Target, a phage protein from Clostridium botulinum: MNMKKCTYVAILTQDLECGGYCITFPDFKGCITEGDDIADAYYMAHDALELHLTGMLEDGDEIPSPTDLKDIKLEKGQYTMIVQVEV

Starting antibody Fv (heavy-chain residues are prefixed H: and light-chain residues L:, each chain numbered sequentially, while target residues have no prefix): VH: EVQLQQSGPELVKPGASVKMSCKASGYIFTKFYMHWVKQKPGQGLEWIGFINPNNGLTKYNEKFKGKATLTSDKSSSTAYMELSSLTSKDSAVYYCARIQPWGRPNTYWGQGTTLTVSS VL: DVLMTQTPLSLPVSLGDQASISCRSSQSVLGYDGVNDLEWYLQKPGQSPKLLIYKTTIRKSGVPDRFSGSGSGTDFTLKISRVEAEDLGVYYCFQYLNSIVTFGGGTKLEIK

Here is the predicted structure of the unmutated complex.
């Protein structure tokens, strides 16, 4: 079985109510998660993206081309994280 | 085809611990979370928690923190749940299930493991 | 946590009747795609639960069209237009939007 490496941008938005981060993916509007701090956010983003992509492949959905990092528009209080998964 | 085969029934004494298993086949074990669900006789379903078999990440229902411990073994494609400090309230059928978030429809459930806690 | 409240607890019917089961969530289950991530499961006696409806309205492959789901806001309904013997069992609403899974308390569909 060929495992394919996929790389996408995650956007981290600080959650003012809990002090953690909400994690979204510009290329996957249905894929969201959250992390308690930056380190937790790293692991949660990886797990969410991998689970989402694997589900898309199992369902026969086509995987979108990643949005280039330089094309991402950030609002105040947002950060990017590069996430790579194997699927 | 995806299959989840759970370990057999358990009869245990109060105060003991038990570890039950869920062997997965028909898919790449590390690519999906494994969930555990409790159902007391004649009662509804209670979510216990999940494990990501790839890295050991767990999340638990608050009610089961300290009661349940989820682990897995990649080499045998097997998820485990340990229940500690057993009482009669822990007597139930326990299911493992591969459940997807975000509205994806492919779900798979084990046949259930019956736990009886009796003196 | 999202609390899921089902009514009624028990729903006695005659075969051929229409049945209606309600589920209310304590919080929004709206996904970022604009669709409510509300699911319905059926557990027949002696069996594991099986998914019937996902994304509020979409029937899983193989589920008869006499089953329909609907909802808006936090109020959701499962309808069965003509109950058959194979439909008997306990119905659960379900949500899994983030890291937390919640089942409703269940509705037992049974013969009068």
């Amino acid at each position: 079985m060929n495992m394919k490496k996929c790389t996408y941008v995650a956007i981290l938005t600080q959650d003012l109510e809990c002090g953690g981060y909400c994690i979204t993916f510009p290329d996957f509007k249905g894929c969201i998660t959250e992390g308690d701090d930056i380190a937790d956010a790293y692991y949660m983003a990886h797990d969410a993206l991998e689970l989402h992509l694997t589900g898309m492949l199992e369902d026969g959905d086509e995987i979108p081309s990643p949005t280039d990092l330089k094309d991402i528009k950030l609002e105040k209080g947002q950060y990017t994280m590069i996430v790579q998964v194997e699927v | 085809e995806v299959q989840l085969q759970q370990s057999g029934p358990e009869l245990v004494k109060p105060g003991a611990s038990v570890k039950m298993s869920c062997k997965a086949s028909g898919y790449i074990f590390t690519k999906f979370y494994m969930h555990w669900v409790k159902q007391k006789p004649g009662q509804g379903l209670e979510w216990i928690g999940f494990i990501n078999p790839n890295n050991g990440l767990t999340k638990y229902n608050e009610k089961f923190k300290g009661k349940a411990t989820l682990t897995s073994d990649k080499s045998s494609s097997t998820a485990y749940m340990e229940l500690s400090s057993l009482t009669s309230k822990d007597s139930a059928v326990y299911y493992c299930a591969r459940i997807q978030p975000w509205g994806r429809p492919n779900t798979y459930w084990g046949q259930g493991t019956t736990l009886t806690v009796s003196s | 946590d999202v609390l899921m409240t089902q009514t009624p607890l028990s729903l006695p019917v005659s075969l051929g009747d229409q049945a209606s089961i309600s589920c209310r969530s304590s919080q929004s289950v709206l996904g970022y795609d604009g669709v409510n991530d509300l699911e319905w499961y059926l557990q027949k006696p002696g069996q594991s639960p099986k998914l019937l409806i996902y994304k509020t309205t979409i029937r899983k492959s193989g589920v008869p069209d006499r089953f329909s789901g609907s909802g808006s806001g936090t109020d959701f309904t499962l309808k069965i237009s003509r109950v058959e013997a194979e439909d008997l069992g306990v119905y659960y609403c379900f949500q899994y939007l983030n890291s937390i899974v919640t089942f409703g308390g269940g509705t037992k569909l049974e013969i009068k």

Every structure and binding outcome here is a prediction from a modeled complex, and none has been measured.

## Design 1

H:R104->N is predicted to make the binder far less potent than its parent, the starting design. In CDR-H3, the arginine lies along target G55 and M56 and forms salt bridges with D59 and D61. Asparagine is short and neutral, so it probably cannot serve this acidic end of the helix. The variant cannot be placed reliably, and the parent stays.

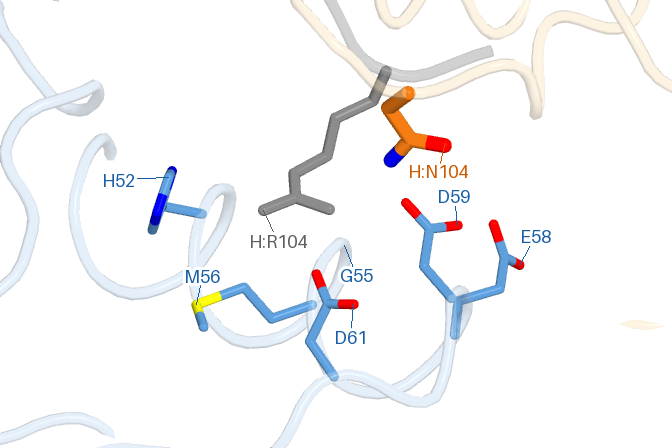
H:R104->N overlaid on the parent's pose near G55, M56, D59 and D61, with the old side chain gray, the new one orange and target residues blue. Only one of the repeated predictions is pictured each time, with dashes for its possible hydrogen bonds; the text follows the consensus of the predictions, so the two can differ.

## Design 2

Under H:N55->H, predicted binding is about unchanged. Both asparagine and histidine hydrogen-bond to target D47 from CDR-H2, which suggests that either donor will do. The parent keeps its asparagine.

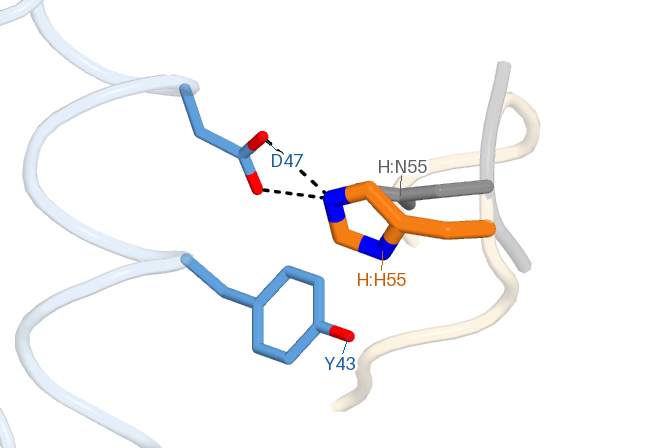
H:N55->H beside target Y43 and D47.

## Design 3

The H:Q100->I variant is expected to be much less able to bind. This CDR-H3 glutamine only grazes target L51 and G55, so its contacts do not explain the loss. A β-branched side chain might distort the loop, but the model gives no trustworthy complex to check. The mutation is dropped.

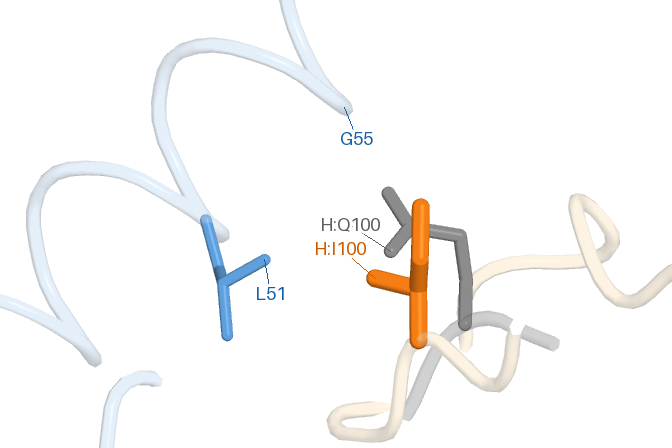
H:Q100->I beside target L51 and G55.

## Design 4

H:N54->H + H:N106->Y may render the binder far less potent, according to the model. H:N54 in CDR-H2 just brushes target E50, while H:N106 in CDR-H3 hydrogen-bonds to D59. The larger rings could crowd the helix or break that bond. The pose is uncertain and neither mutation can be singled out, so both are discarded.

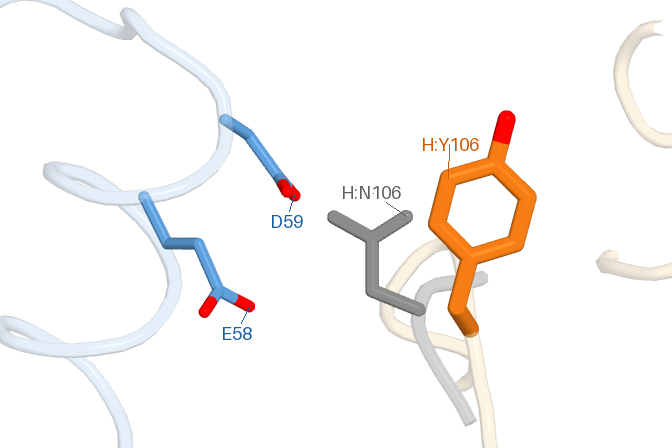
H:N106->Y overlaid on the parent's pose near target E58 and D59.

## Design 5

Under H:N52->F, computed binding is much worse. The CDR-H2 asparagine hydrogen-bonds to target D47. Phenylalanine has no donor and would put a bulky nonpolar ring beside the carboxylate, a likely reason that no reliable complex emerges. The parent stands.

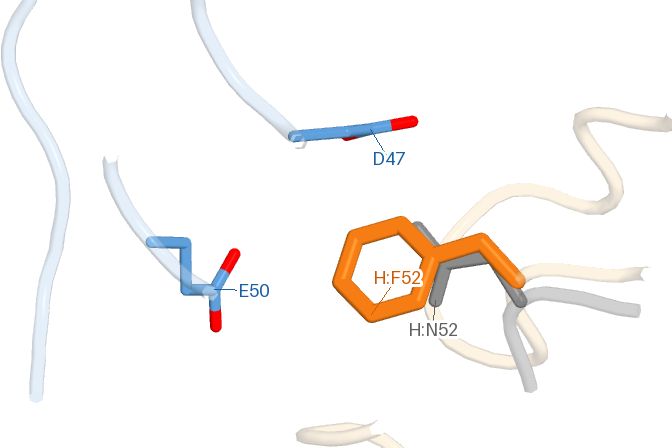
H:N52->F beside target D47 and E50.

## Design 6

The H:W102->T variant is predicted to bind far more weakly. The CDR-H3 tryptophan fits between the target's loop (G30, C31) and helix (A48, L51, H52), and hydrogen-bonds to the I32 backbone. Threonine is presumably too small to span that space, and its docking is uncertain. Tryptophan stays.

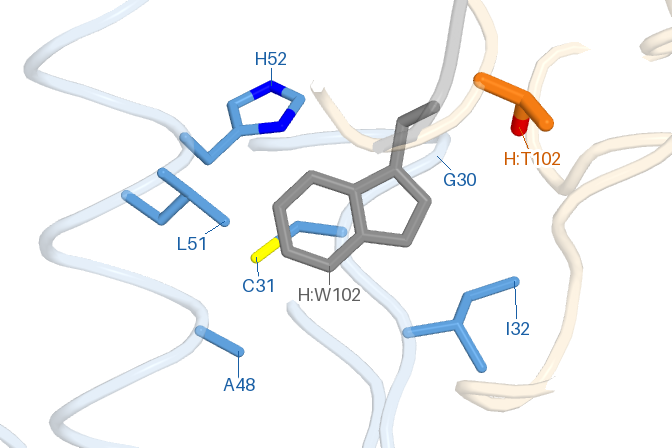
H:W102->T among target G30, C31, I32, A48, L51 and H52.

## Design 7

H:F32->P is expected to leave the binder much less potent. The CDR-H1 phenylalanine rests against target T54. Proline removes the ring and restricts the backbone, and either effect could explain why the model finds no convincing pose. It is not carried forward.

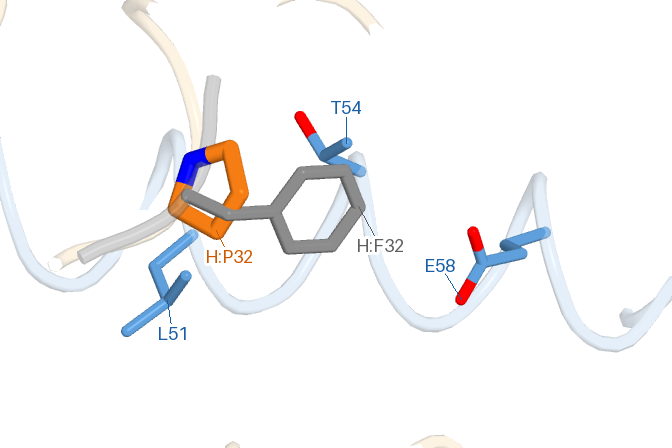
H:F32->P overlaid on the parent's pose near target L51, T54 and E58.

## Design 8

Under H:L57->R + L:N98->S + L:S99->N, predicted binding is better. In CDR-H2, a leucine that skims target M44 and D47 becomes an arginine that lies against Y43 and forms a salt bridge with D47. In CDR-L3, L:S98 gives up the asparagine's packing against I32 and only brushes I32, T33 and E34. L:N99 trades a faint contact with M44 for hydrogen bonds to T33 and the E34 backbone.

The new polar contacts plausibly outweigh the lost packing, though no mutation is tested alone. This design becomes the parent.

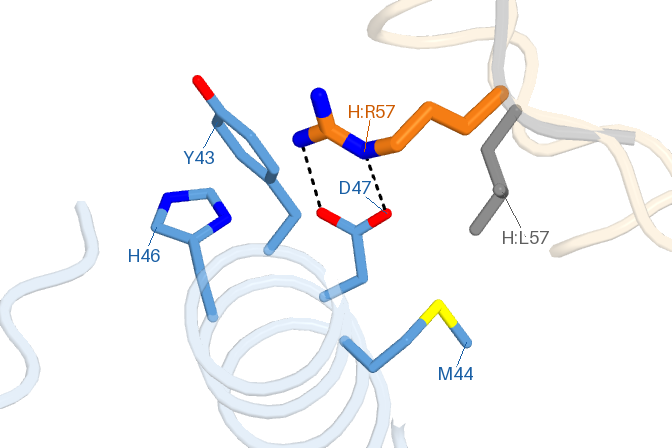
H:L57->R near target Y43, M44, H46 and D47.

## Design 9

The H:F32->R + H:R57->W + L:L97->V variant is modeled as much less able to bind. In the parent, H:F32 touches target T54 and E58, H:R57 meets Y43 and pairs with D47, and L:L97 in CDR-L3 leans on I32. The mutations remove an aromatic ring, the charge facing D47 and some hydrophobic reach. With no dependable pose, their effects cannot be separated, and none is kept.

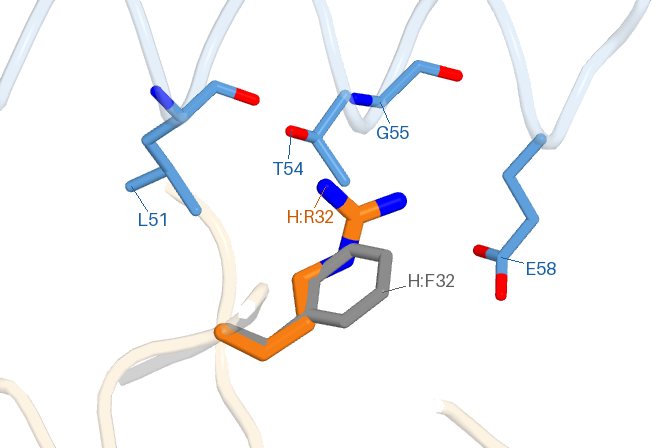
H:F32->R overlaid on the parent's pose near target L51, T54, G55 and E58.

## Design 10

H:K31->E + L:Y32->P + L:L97->K is predicted to render the binder far less potent. H:K31 in CDR-H1 contacts target T54, L:Y32 in CDR-L1 contacts T24 and K29, and L:L97 contacts I32. Glutamate brings negative charge toward an acidic helix, proline removes a ring, and lysine sets a charge beside a hydrophobic residue. Any of these could contribute, and the complex is too uncertain to say which. The parent is unchanged.

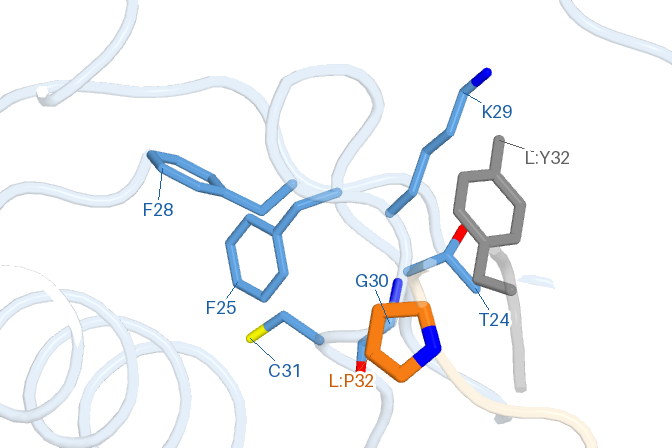
L:Y32->P overlaid on the parent's pose near target T24, F28, K29 and G30.

## Design 11

Under H:W102->M, computed binding is worse. Methionine still reaches target G30 and C31, but loses the packing against I32, A48, L51 and H52 and the hydrogen bond to the I32 backbone. It fares less badly than threonine did on the earlier parent. Hydrophobic length therefore seems to do part of the job, with the indole's breadth and NH supplying the rest. Tryptophan stays.

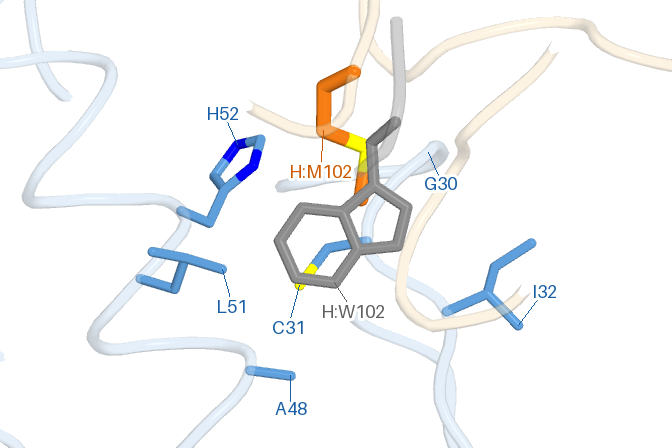
H:W102->M among target G30, C31, I32, A48, L51 and H52.

## Design 12

The L:G31->V variant is predicted to be better able to bind. The CDR-L1 glycine has no steady contact, whereas valine sits against target G30. Nearby, L:Y32 also gains contact with G30, and L:D33 forms a salt bridge with K29. Valine may both fill a gap and settle CDR-L1 against the target loop. This design is the new parent.

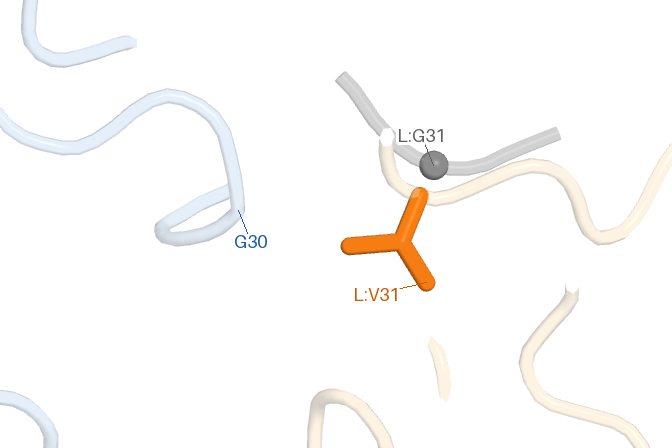
L:G31->V beside target G30.

## Design 13

L:T56->A is expected to leave the binder about as potent as its parent. Neither residue makes steady contact with the target from this CDR-L2 position, which fits the lack of effect. The mutation is not adopted.

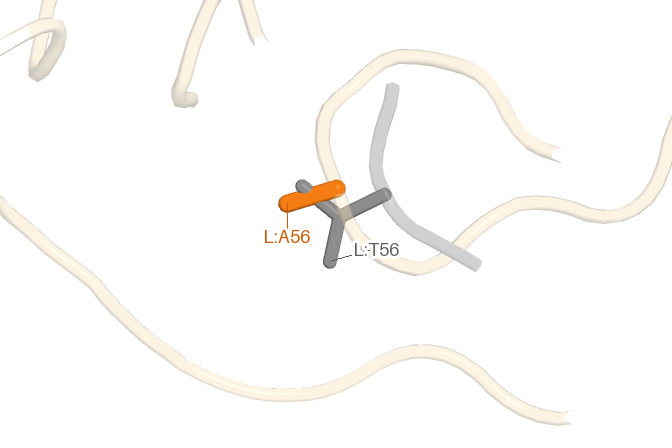
L:T56->A, with no target residue close enough to draw.

## Design 14

Under H:F32->R + H:K59->N + H:R104->K, predicted binding is far worse. In the parent, H:F32 covers target T54 and E58, and H:K59 in CDR-H2 touches M44 and forms salt bridges with D36 and D40. H:R104 adds a hydrogen bond to the G55 backbone to its packing and salt bridges. Lysine keeps that charge but lacks the guanidinium group, while the other mutations remove a ring and a charge. No reliable pose remains to show which matters most, and all are dropped.

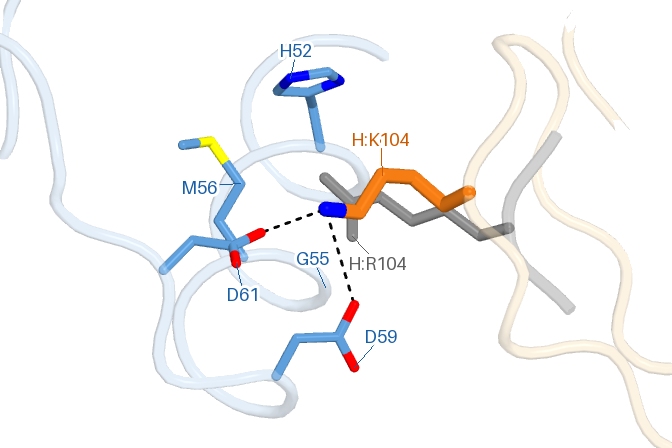
H:R104->K near target G55, M56, D59 and D61.

## Design 15

The H:I28->T + H:N54->G variant is computed to bind better. Neither new residue makes steady contact with the target, and of the old pair only H:N54 grazes E50. The visible gain is at H:K31, which recovers the salt bridge to E50 and the hydrogen bond to the E86 backbone that it has in the starting design. Glycine may make room around E50, which would also fit the poor result with histidine in design 4, but neither design isolates that position. Both mutations pass into the parent.

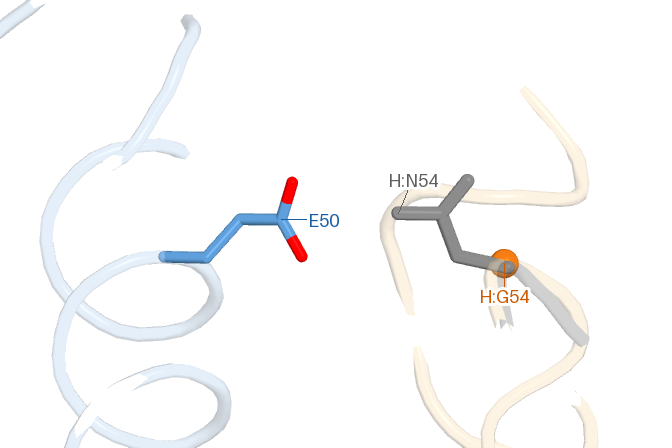
H:N54->G near target E50.

## Design 16

H:Y33->F + L:Y32->R is predicted to leave potency about the same. In CDR-H1, phenylalanine keeps the tyrosine's contact with target L51 and adds D47, suggesting that the hydroxyl is dispensable. L:R32 keeps contact with K29 and exchanges G30 for T24, perhaps because its long side chain can stand in for the ring. The two effects could also cancel. The parent keeps both tyrosines.

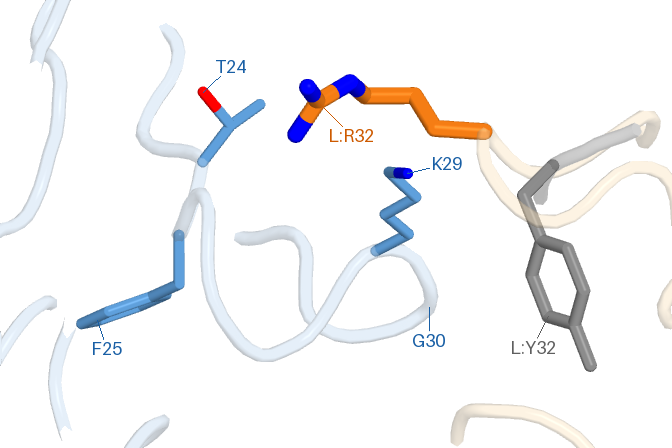
L:Y32->R near target T24, F25, K29 and G30.

## Design 17

Under L:S98->L, modeled binding is better. Serine only brushes target I32, T33 and E34, while leucine fits snugly against them, and L:L30 in CDR-L1 gains contact with I32. A medium-sized hydrophobic side chain appears to suit this start of the strand. H:K59 loses its contacts with D36, D40 and M44, so these seem expendable here. This design becomes the parent.

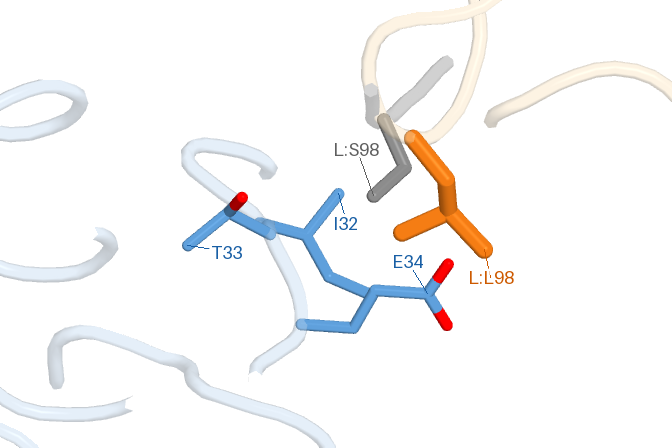
L:S98->L beside target I32, T33 and E34.

## Design 18

The H:R104->K + L:D33->G + L:L98->W variant is expected to be far less able to bind. H:K104 keeps the salt bridges to target D59 and D61 but loses the packing along G55 and M56. L:D33 only skims K29 in the parent, and glycine likewise skims K29 and G30. L:W98 holds I32 and E34, loses T33 and reaches C18 and C22.

Around them, L:L30 leaves I32, L:Y32 moves from K29 and G30 to C22, and H:Q100 gains packing and a backbone hydrogen bond with L51. Tryptophan may be displacing CDR-L1, and lysine may be a poor substitute for arginine, but neither is isolated. The parent stays.

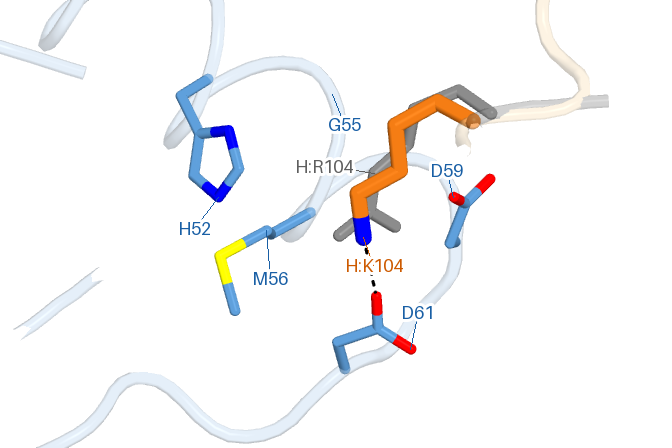
H:R104->K near target H52, G55, M56, D59 and D61.

## The best design

Design 17 is the best overall and is predicted to bind far better than the start, with a confidently modeled interface. Relative to the start, it carries H:I28->T + H:N54->G + H:L57->R + L:G31->V + L:N98->L + L:S99->N.

Its sequence: VH: EVQLQQSGPELVKPGASVKMSCKASGYTFTKFYMHWVKQKPGQGLEWIGFINPGNGRTKYNEKFKGKATLTSDKSSSTAYMELSSLTSKDSAVYYCARIQPWGRPNTYWGQGTTLTVSS VL: DVLMTQTPLSLPVSLGDQASISCRSSQSVLVYDGVNDLEWYLQKPGQSPKLLIYKTTIRKSGVPDRFSGSGSGTDFTLKISRVEAEDLGVYYCFQYLLNIVTFGGGTKLEIK

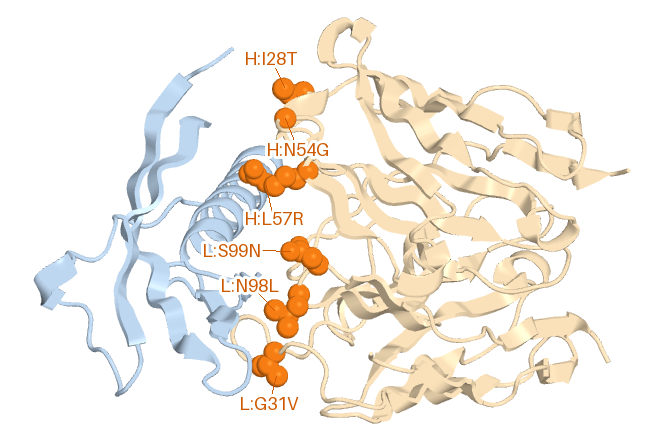
The final complex, with the target pale blue, the binder pale orange and the side chains that differ from the start as orange spheres.

## What the target wants

The predictions favor tryptophan at H:102, filling the space between target G30–I32 and A48, L51 and H52. H:P101 and an aromatic residue at H:33 cover L51, and H:F32 covers T54 and E58.

Along the acidic helix, they favor positive charges and hydrogen-bond donors. Target D47 takes H:N52, H:R57 and asparagine or histidine at H:55. E50 pairs with H:K31, and E58 with H:R98. D59 and D61 pair with H:R104, which also lies along G55 and M56, while H:N106 bonds to D59.

On the target's K29–E34 loop and strand, the models prefer moderate hydrophobic bulk at L:31 and L:98, with L:N99 bonding to T33. L:V31 improves the prediction, although its direct contact is not evident in the final complex.

The single mutations argue against shrinking H:W102, or placing asparagine at H:104, phenylalanine at H:52, proline at H:32 or isoleucine at H:100. Lysine at H:104, arginine at H:32, tryptophan at L:98 and replacements of L:L97 are less certain liabilities, since they fare badly in the predictions but appear only in combinations.